# Nanobody mutations against the archaeal ribosomal protein L35Ae

The target is the 50S ribosomal protein L35Ae from Nitrososphaeria archaeon; the sequence used may be one domain of it.

Target sequence: MAWLIGYVLSERFKRSGRSKKKKDYILDFPGVNDKETASLLVGREIEYRDNFVRVEGKIVRTHGVRGRVRARFTKPLPGGFWKGKVYLRVDKPVLEVAKYVEGSYQTV

Starting nanobody, numbered sequentially along the chain as shown: QVQLQESGGGLVQAGGSLRLSCVASGRDSGMIIVVWFRQAPGKERKFVAAITDDGTIYAESVKGRFTISRDNAKNTVHLQMNSLKPEDTAVYYCHSLIRSDFRWYWGKGTQVTVSS

Predicted structure:
């Protein structure tokens, strides 16, 4: 069991006049640089962590062609400046597909 | 409960070919993403190839020799392995994201042995 470490780039929500829908968050995982590789992260569980909170989530789809992904969390992340890290739990063999940047993952 | 089953492994001479299959069992067990991994004795499980709705991915060591394909009618994914080398000897595992529960499953593996 191992973790990929990623970062929140932006949030996305719709203000189309109905009740607030769940926010999607755009994440970047260093080393995951194309859509095909990012596809292998879809359906995998994640956890956002900073000094104050831990928030569980899941990768729901790819975003764009440069290896970004969309995630949904069980509750909104703390506002504005997401200084925490996103931990993606994967079987160790799956890590090989992501293009590793030194310090991007850790093993348990 | 979903189970993945690999088949098509065996013993083959170097330069030969094998065709592996991965079938998911269970109602509504469509495979959204399918990945082949392999594990040589005493080594870590390594990526071989993947097929997604967006395309295919191959490990560099198998490009041009292996082809991953999907038969949607049979809910089956194949790995055609040509120009086999002794270095391809391993247990090959299917790993798939299943539509019905949006979870990843591992198959039990199929042995491929390539003799020189």
């Amino acid at each position: 069991m191992a973790w990929l470490i990623g970062y929140v780039l932006s949030e996305r929500f719709k203000r189309s006049g109905r009740s607030k829908k769940k926010k999607d968050y755009i994440l970047d995982f260093p080393g995951v640089n194309d859509k095909e590789t990012a596809s292998l992260l879809v359906g995998r569980e994640i956890e956002y962590r900073d000094n104050f909170v831990r928030v569980e989530g899941k990768i729901v789809r790819t975003h764009g062609v440069r290896g970004r992904v969309r995630a949904r969390f069980t509750k909104p992340l703390p506002g504005g400046f997401w200084k925490g890290k996103v931990y993606l739990r994967v079987d160790k063999p799956v890590l090989e597909v992501a293009k590793y940047v030194e310090g991007s993952y850790q093993t348990v | 409960q979903v189970q993945l089953q690999e088949s098509g492994g065996g013993l083959v001479q170097a330069g030969g070919s094998l065709r592996l299959s991965c079938v998911a069992s269970g109602r509504d067990s469509g495979m959204i993403i399918v990945v082949w991994f392999r594990q040589a004795p005493g080594k870590e499980r390594k990526f071989v190839a993947a097929i997604t709705d967006d395309g295919t991915i191959y490990a560099e060591s198998v490009k041009g020799r292996f082809t991953i394909s999907r038969d949607n009618a049979k809910n089956t994914v194949h790995l055609q392995m040509n120009s086999l080398k002794p270095e391809d000897t391993a247990v090959y595992y299917c790993h798939s994201l299943i539509r019905s529960d949006f979870r990843w499953y591992w198959g039990k593996g199929t042995q491929v042995t390539v003799s020189s």

Every structure and every binding effect described here is computed, not measured; the effects are plausible, but they remain predictions.

## CDR3 at positions 102 and 104

The first mutant carries F102L, in CDR3 of the binder. It is a poorer predicted binder than the starting design, which stays the current lead. In that lead, F102 packs against the target's V42, G43 and K58, and its backbone hydrogen-bonds to K58. For L102 the model finds no placement it can trust, so the new contacts cannot be read. Leucine is greasy but has no aromatic ring, and the loss of that flat surface is a likely reason for the drop.

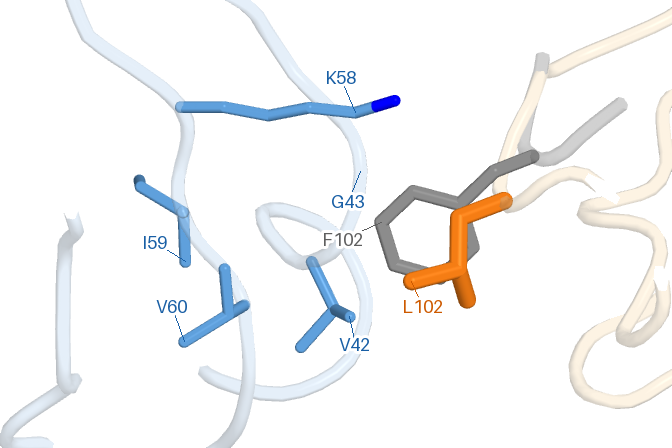
Close-up of F102L, with the old side chain in gray, the new one in orange and the target's V42, G43, K58, I59 and V60 in blue. In every panel, a dashed line is a polar contact in that particular model; some don't hold up in repeat predictions, and the text doesn't count them.

W104Y changes another CDR3 residue of the starting design. Computed binding stays about level, and the mutation is not carried forward. W104 uses its side chain to hydrogen-bond to the backbone of the target's V42 and packs on R44. Y104 does both, adds a hydrogen bond to the backbone of L40 and also packs on G43. Elsewhere, the binder's F47 loses its backbone hydrogen bond to E96, and W106 loses its hydrogen bond to D91. Tyrosine is also aromatic and polar, which probably lets it stand in for tryptophan here.

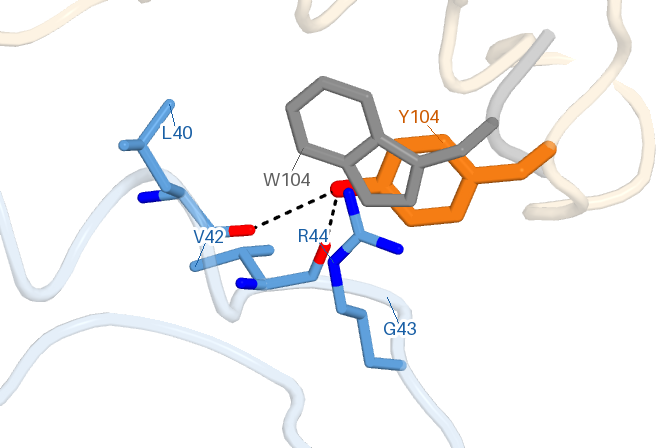
Close-up of W104Y, with the target's L40, V42, G43 and R44 drawn.

## CDR1 at position 32, and CDR3 again

The next mutation, I32K, lies in CDR1. Computed binding goes up, and the mutant becomes the current lead, so K32 is present in everything that follows. The contacts do not explain the gain. Neither I32 nor K32 holds a steady contact with the target, and the model even loses some interactions elsewhere: the salt bridge from the binder's K46 to the target's E96, the backbone hydrogen bond from F47 to E96, and the hydrogen bond from W106 to D91.

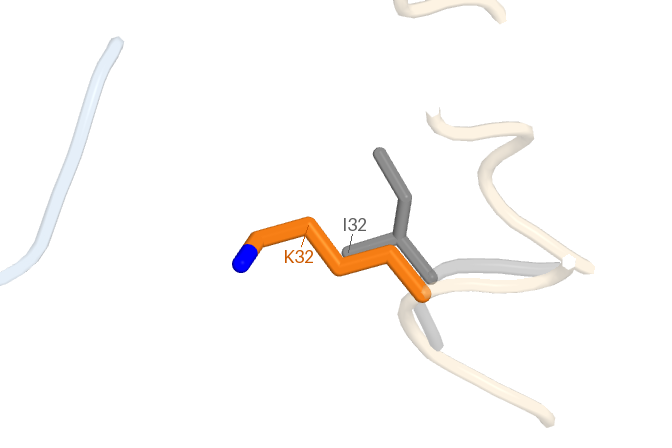
Close-up of I32K, where no target residue is close enough to be drawn.

With K32 in place, W104Q puts glutamine at the CDR3 position where tyrosine was tried before. This mutant is a far poorer predicted binder, and the current lead is unchanged. W104 hydrogen-bonds through its side chain to the backbone of the target's V42 and packs on G43 and R44, whereas Q104 has no dependable modelled position. Glutamine is polar but not aromatic. Set beside the level result for tyrosine, this suggests that polarity without a ring is not enough.

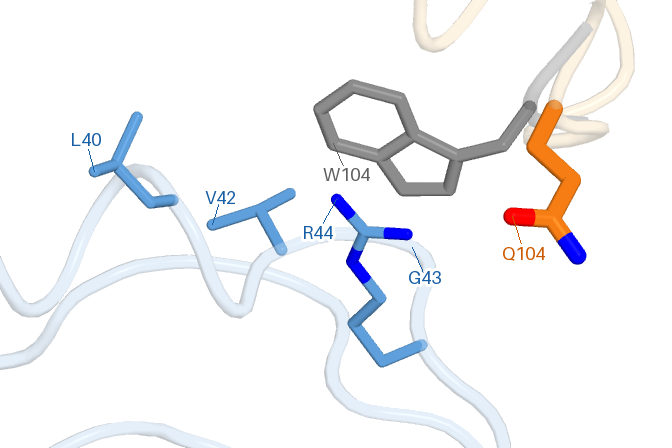
Close-up of W104Q, laid onto the earlier design's pose, with the target's L40, V42, G43 and R44 drawn.

F102V returns to the other aromatic residue in CDR3. Computed binding falls sharply, and the mutation is dropped. In the current lead, F102 packs on the target's V42, G43, K58 and V60, and its backbone hydrogen-bonds to K58. The model cannot place V102 with confidence. Valine is greasy but much smaller than phenylalanine and has no ring, so it probably covers too little of this patch.

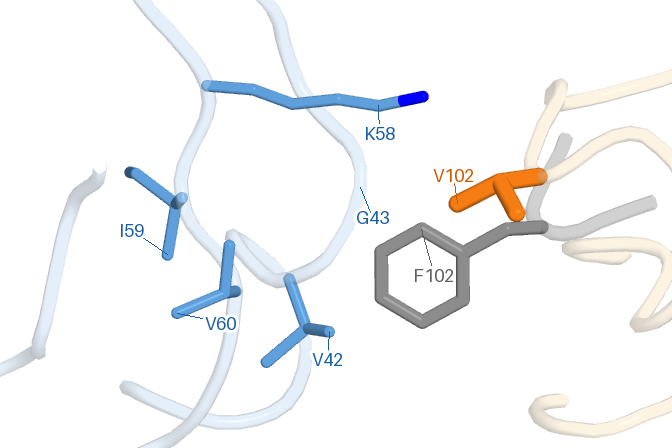
Close-up of F102V, with the target's V42, G43, K58, I59 and V60 drawn.

## CDR1 and CDR2 alongside CDR3

Two mutations arrive together in the next mutant: I33W in CDR1 and L97V in CDR3. The pair makes a much poorer predicted binder, and neither is kept. I33 only brushes the target's S39, L40 and V42, while L97 packs on V42 and G43. Neither W33 nor V97 receives a reliable modelled position. One change adds a lot of bulk and the other removes a little, and either could disturb the fit; the double mutant cannot say which is responsible.

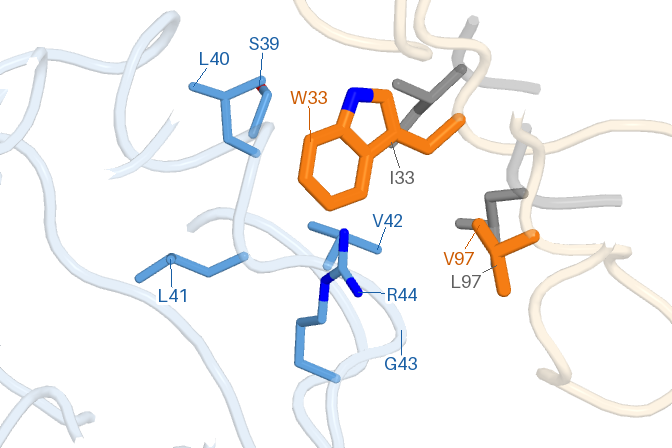
Close-up of I33W and L97V, with the target's S39, L40, L41, V42, G43 and R44 drawn.

I57G strips the side chain from a CDR2 residue. The computed loss is large, and the current lead stands. I57 packs on the target's E36, L40 and Y100, but with glycine the model has no settled view of this position. Glycine has no side chain to fill the space, so the likeliest reason is simply the loss of greasy packing.

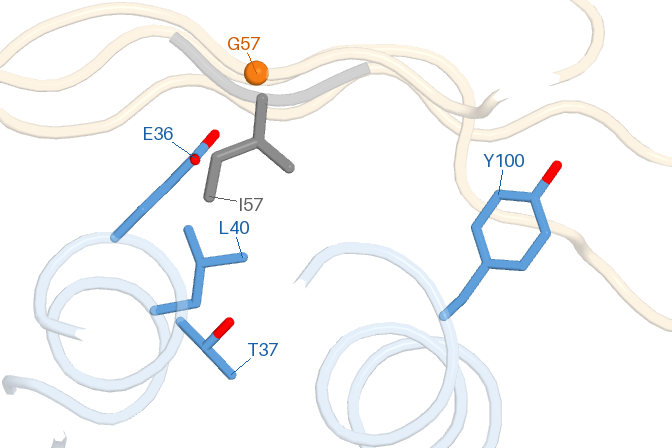
Close-up of I57G, with the target's E36, T37, L40 and Y100 drawn.

F102I tests another greasy, non-aromatic residue in CDR3. The mutant is a much poorer predicted binder and goes no further. Here the contacts can be read: I102 keeps the backbone hydrogen bond to the target's K58 but loses the packing that F102 made on V42, G43, K58 and V60. The binder's I33 gains packing on S39 and W104 gains packing on L40, while L97 loses its packing on G43. The surviving hydrogen bond evidently does not make up for the ring, which fits the results for leucine and valine.

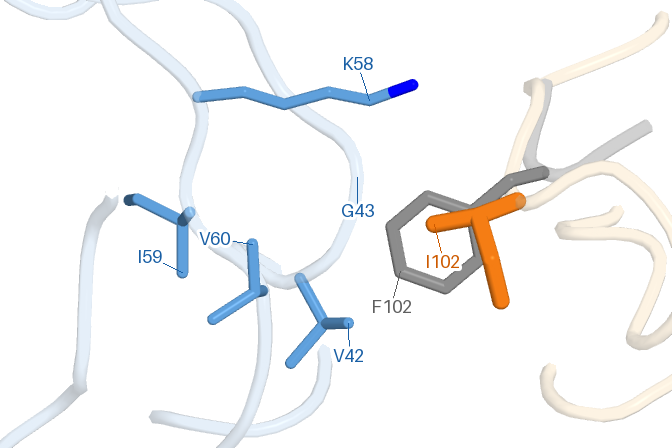
Close-up of F102I, with the target's V42, G43, K58, I59 and V60 drawn.

## CDR2 at position 54

D54T removes a negative charge from CDR2. Computed binding drops a long way, and aspartate remains in the current lead. D54 packs on the target's K35, and the model gives T54 no firm position. Threonine is polar but neutral, so it cannot offer a positively charged lysine the same attraction; that is a reasonable inference for the loss.

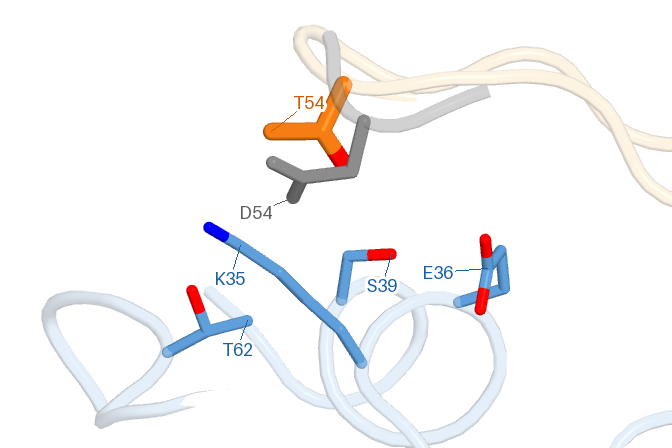
Close-up of D54T, with the target's K35, E36, S39 and T62 drawn.

The next mutant combines D54E in CDR2 with W104Y in CDR3. It is a better predicted binder, and both mutations enter the current lead. D54 packs on the target's K35 alone, while E54 packs on K35, E36 and S39. Y104 keeps what W104 had: the side-chain hydrogen bond to the backbone of V42 and the packing on G43 and R44. Glutamate holds the negative charge on a longer side chain, which may explain its wider reach. W104Y alone was about neutral in the starting design, which hints at a contribution from D54E, but D54E was not tested by itself, so the credit stays shared.

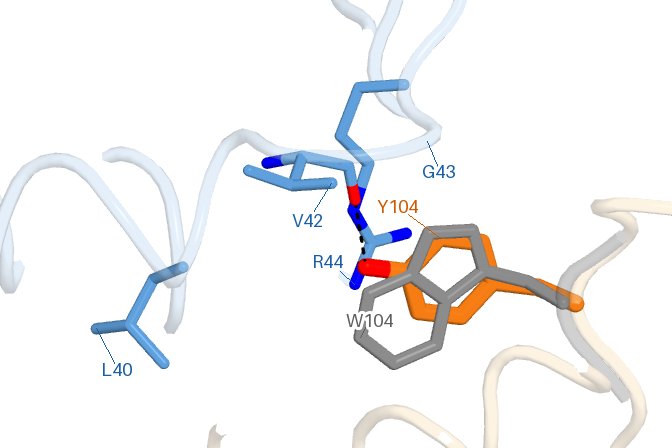
Close-up of W104Y, with the target's L40, V42, G43 and R44 drawn.

## CDR3 from position 95 to position 104

L97S places a small polar residue in CDR3. The mutant is predicted to bind far less well, and L97 stays. Leucine packs on the target's V42 and G43; serine has no trustworthy modelled position. Being smaller and polar, it probably cannot replace leucine's greasy contact with V42.

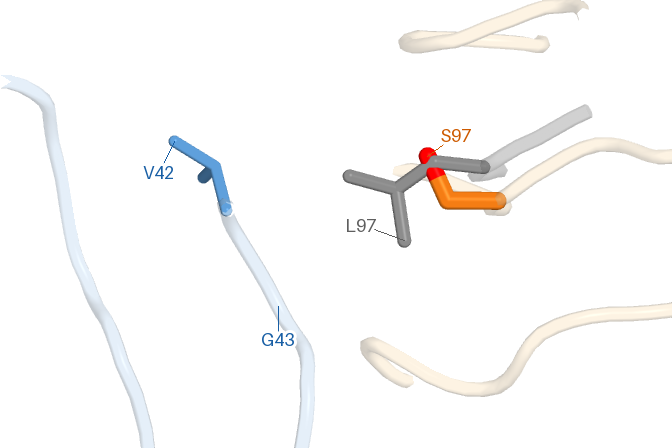
Close-up of L97S, with the target's V42 and G43 drawn.

L97F goes the other way in size at the same position. Computed binding again falls heavily, and the mutation is not adopted. F97 still packs on the target's G43 but no longer on V42. Its neighbors suffer too: the binder's H95 loses its hydrogen bond to R44, and F102 loses both its packing on V42 and its backbone hydrogen bond to K58. Phenylalanine is greasy but bulkier than leucine, so crowding is a plausible cause.

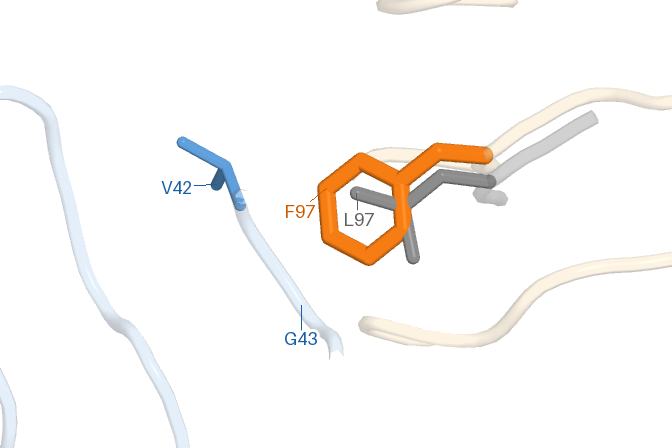
Close-up of L97F, with the target's V42 and G43 drawn.

F102K puts a positive charge where the aromatic ring sits. It makes a far poorer predicted binder, and F102 is retained. The phenylalanine packs on the target's V42, G43, K58 and V60 and hydrogen-bonds to K58 through its backbone; K102 cannot be placed reliably. Besides lacking a ring, lysine carries the same charge as the target's K58, and like charges repel, so the swap probably costs twice.

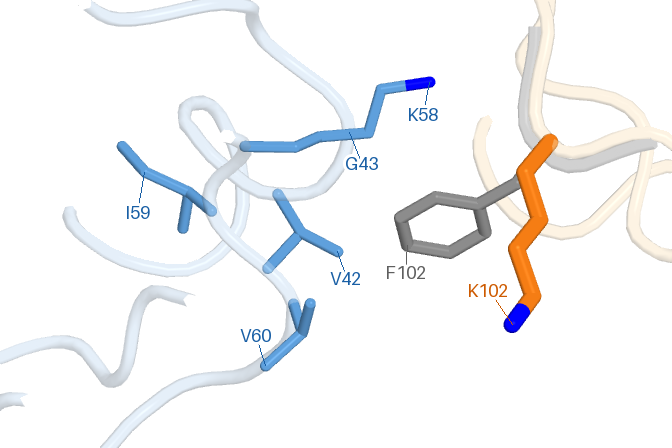
Close-up of F102K, laid onto the earlier design's pose, with the target's V42, G43, K58, I59 and V60 drawn.

H95Q exchanges one polar CDR3 residue for another. Computed binding goes up, and Q95 joins the current lead. H95 hydrogen-bonds to the target's R44; Q95 hydrogen-bonds to both R44 and D91. The binder's F47 also regains its backbone hydrogen bond to E96. Glutamine's neutral, polar side chain can hydrogen-bond with residues of either charge, which probably suits a position near both an arginine and an aspartate.

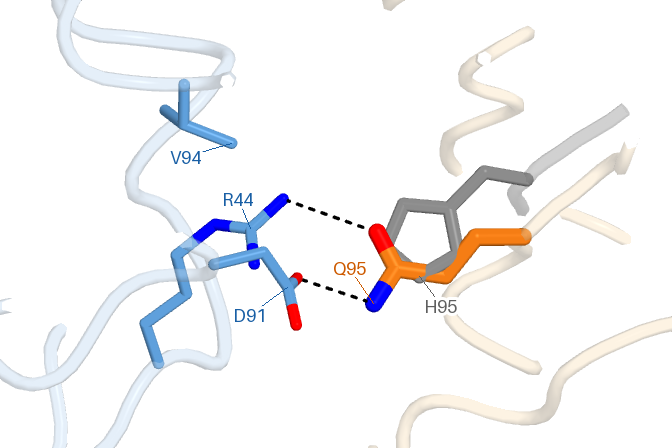
Close-up of H95Q, with the target's R44, D91 and V94 drawn.

Y104D swaps the newer CDR3 aromatic for a negative charge. The result is a much poorer predicted binder, and Y104 is kept. D104 does form a salt bridge with the target's R44, but it gives up tyrosine's hydrogen bond to the backbone of V42 and its packing on G43 and R44. Other binder residues lose ground as well: E54 its packing on E36, Q95 its hydrogen bond to R44, and W106 its packing on D91. A single charge pair apparently does not repay the loss of an aromatic side chain.

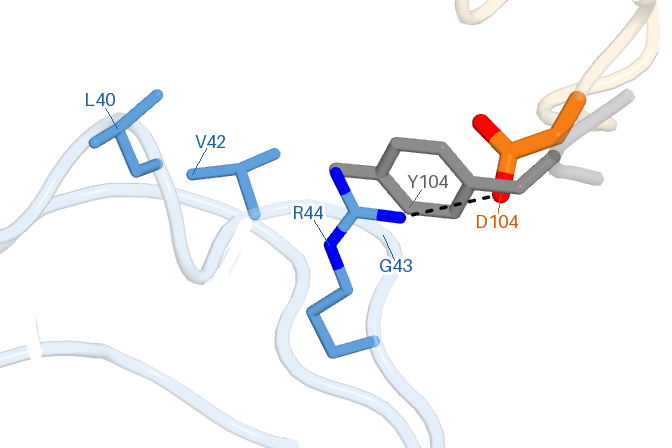
Close-up of Y104D, with the target's L40, V42, G43 and R44 drawn.

The following mutant carries F102Q and Y104Q, replacing both CDR3 aromatics at once. Computed binding falls steeply, and neither mutation is carried on. F102 packs on the target's V42, G43, K58 and V60, with its backbone bonded to K58, while Y104 packs on G43 and R44 and hydrogen-bonds to the backbone of V42. The model places neither glutamine with confidence. Losing two rings is the likely cause, though the pair does not show how much each one costs.

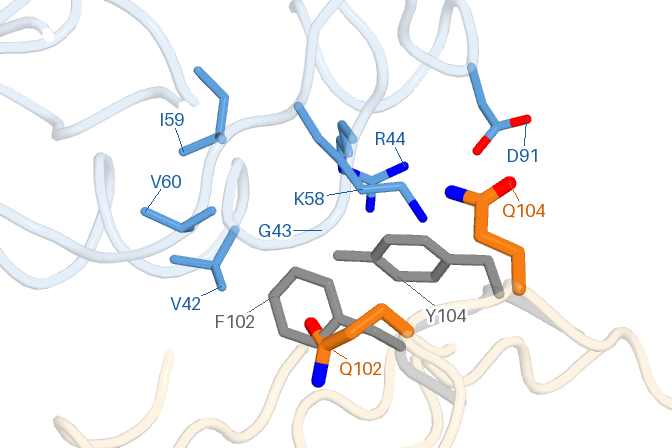
Close-up of Y104Q and F102Q, laid onto the earlier design's pose, with the target's V42, G43, R44, K58, I59, V60 and D91 drawn.

## CDR2 at position 57 and CDR1 at position 35

I57Y brings a larger, aromatic residue into CDR2. This mutant is a far poorer predicted binder, and I57 remains. I57 packs on the target's E36, L40 and V97. Y57 keeps E36 and L40 and gains a hydrogen bond to S39, and Y104 gains one to R44. Against that, contact with V97 goes, the binder's R45 loses its packing on P93, and F47 loses both its packing on E96 and its backbone hydrogen bond there. Tyrosine's extra bulk may push the neighboring framework contacts away.

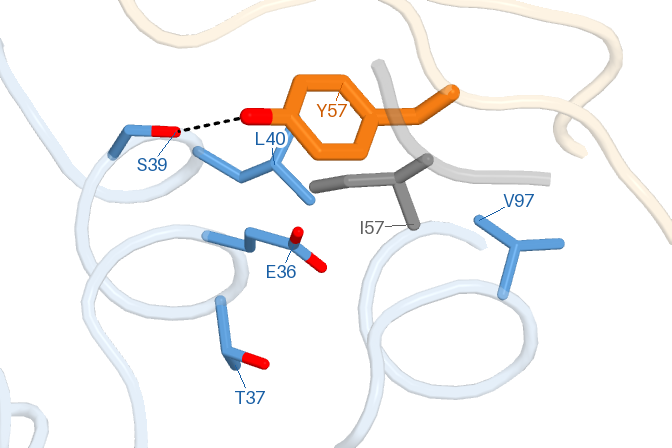
Close-up of I57Y, with the target's E36, T37, S39, L40 and V97 drawn.

V35I adds slight bulk in CDR1. Computed binding is essentially unchanged, and V35 stays in the current lead. V35 makes only glancing contact with the target's L40 and R44, whereas I35 packs properly on L40. In exchange, the binder's I33 loses its packing on V42, and Q95 loses its hydrogen bond to R44. The small greasy gain and these losses may roughly cancel.

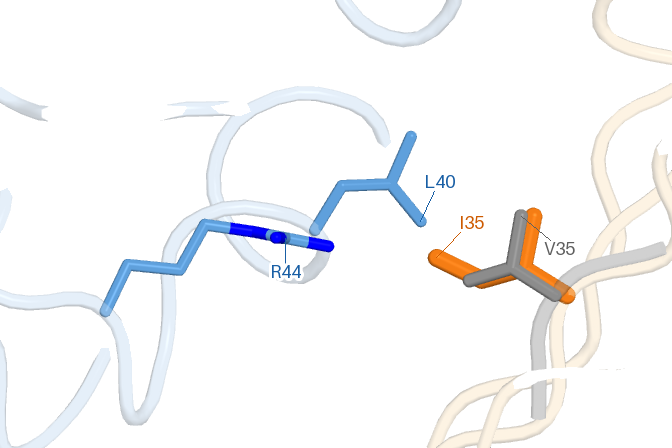
Close-up of V35I, with the target's L40 and R44 drawn.

## The best design

The overall best is the mutant that introduced H95Q. It differs from the starting nanobody by I32K, D54E, H95Q and W104Y, and it is a far better predicted binder than that start.

Final nanobody: QVQLQESGGGLVQAGGSLRLSCVASGRDSGMKIVVWFRQAPGKERKFVAAITDEGTIYAESVKGRFTISRDNAKNTVHLQMNSLKPEDTAVYYCQSLIRSDFRYYWGKGTQVTVSS

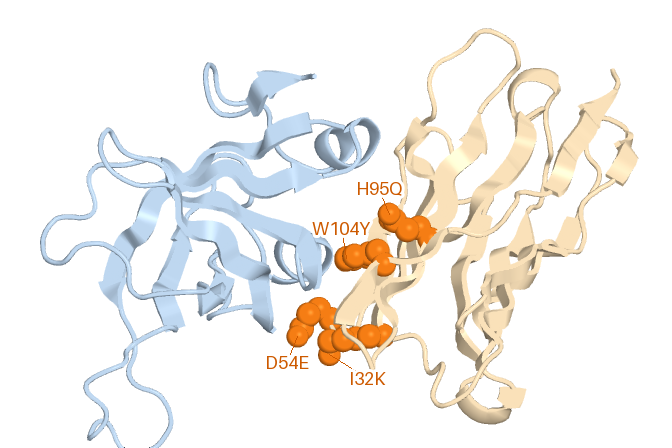
The whole final complex, with the target in pale blue, the binder in pale orange, and the side chains that differ from the start, at positions 32, 54, 95 and 104, as orange spheres.

## What this target wants from a binder

The predictions favor a binder whose CDR3 presents greasy and aromatic side chains to the target's V42, G43, K58 and V60. Position 102 is the most thoroughly tested: phenylalanine is preferred to leucine, valine, isoleucine and lysine, and glutamine did poorly in a double mutant. Position 104 accepts tryptophan or tyrosine, each pairing a ring with a hydrogen bond to V42's backbone. Glutamine and aspartate are best avoided there, even though aspartate reaches R44.

Size matters at two greasy positions. Leucine is favored at 97, where both serine and phenylalanine cost a great deal; valine was tried only together with I33W, so its own effect is open. Isoleucine is favored at 57, between the extremes of glycine and tyrosine.

Position 54, facing the target's K35, appears to want a negative charge. Threonine is strongly disfavored, and glutamate looks promising, although its gain came together with W104Y. At position 95, a neutral polar glutamine that can engage both R44 and D91 is preferred to histidine. Lysine at 32 is also favored, for reasons the contacts do not reveal, while position 35 seems indifferent between valine and isoleucine.

Around this core, the binder's framework residues F37, R45 and F47 pack against the target's helix near P93, and E44 forms a salt bridge with K92. None of these was mutated, so keeping them is a cautious choice, not a tested lesson. The broader pattern is that a new hydrogen bond or salt bridge is not predicted to help when it costs the greasy packing around it.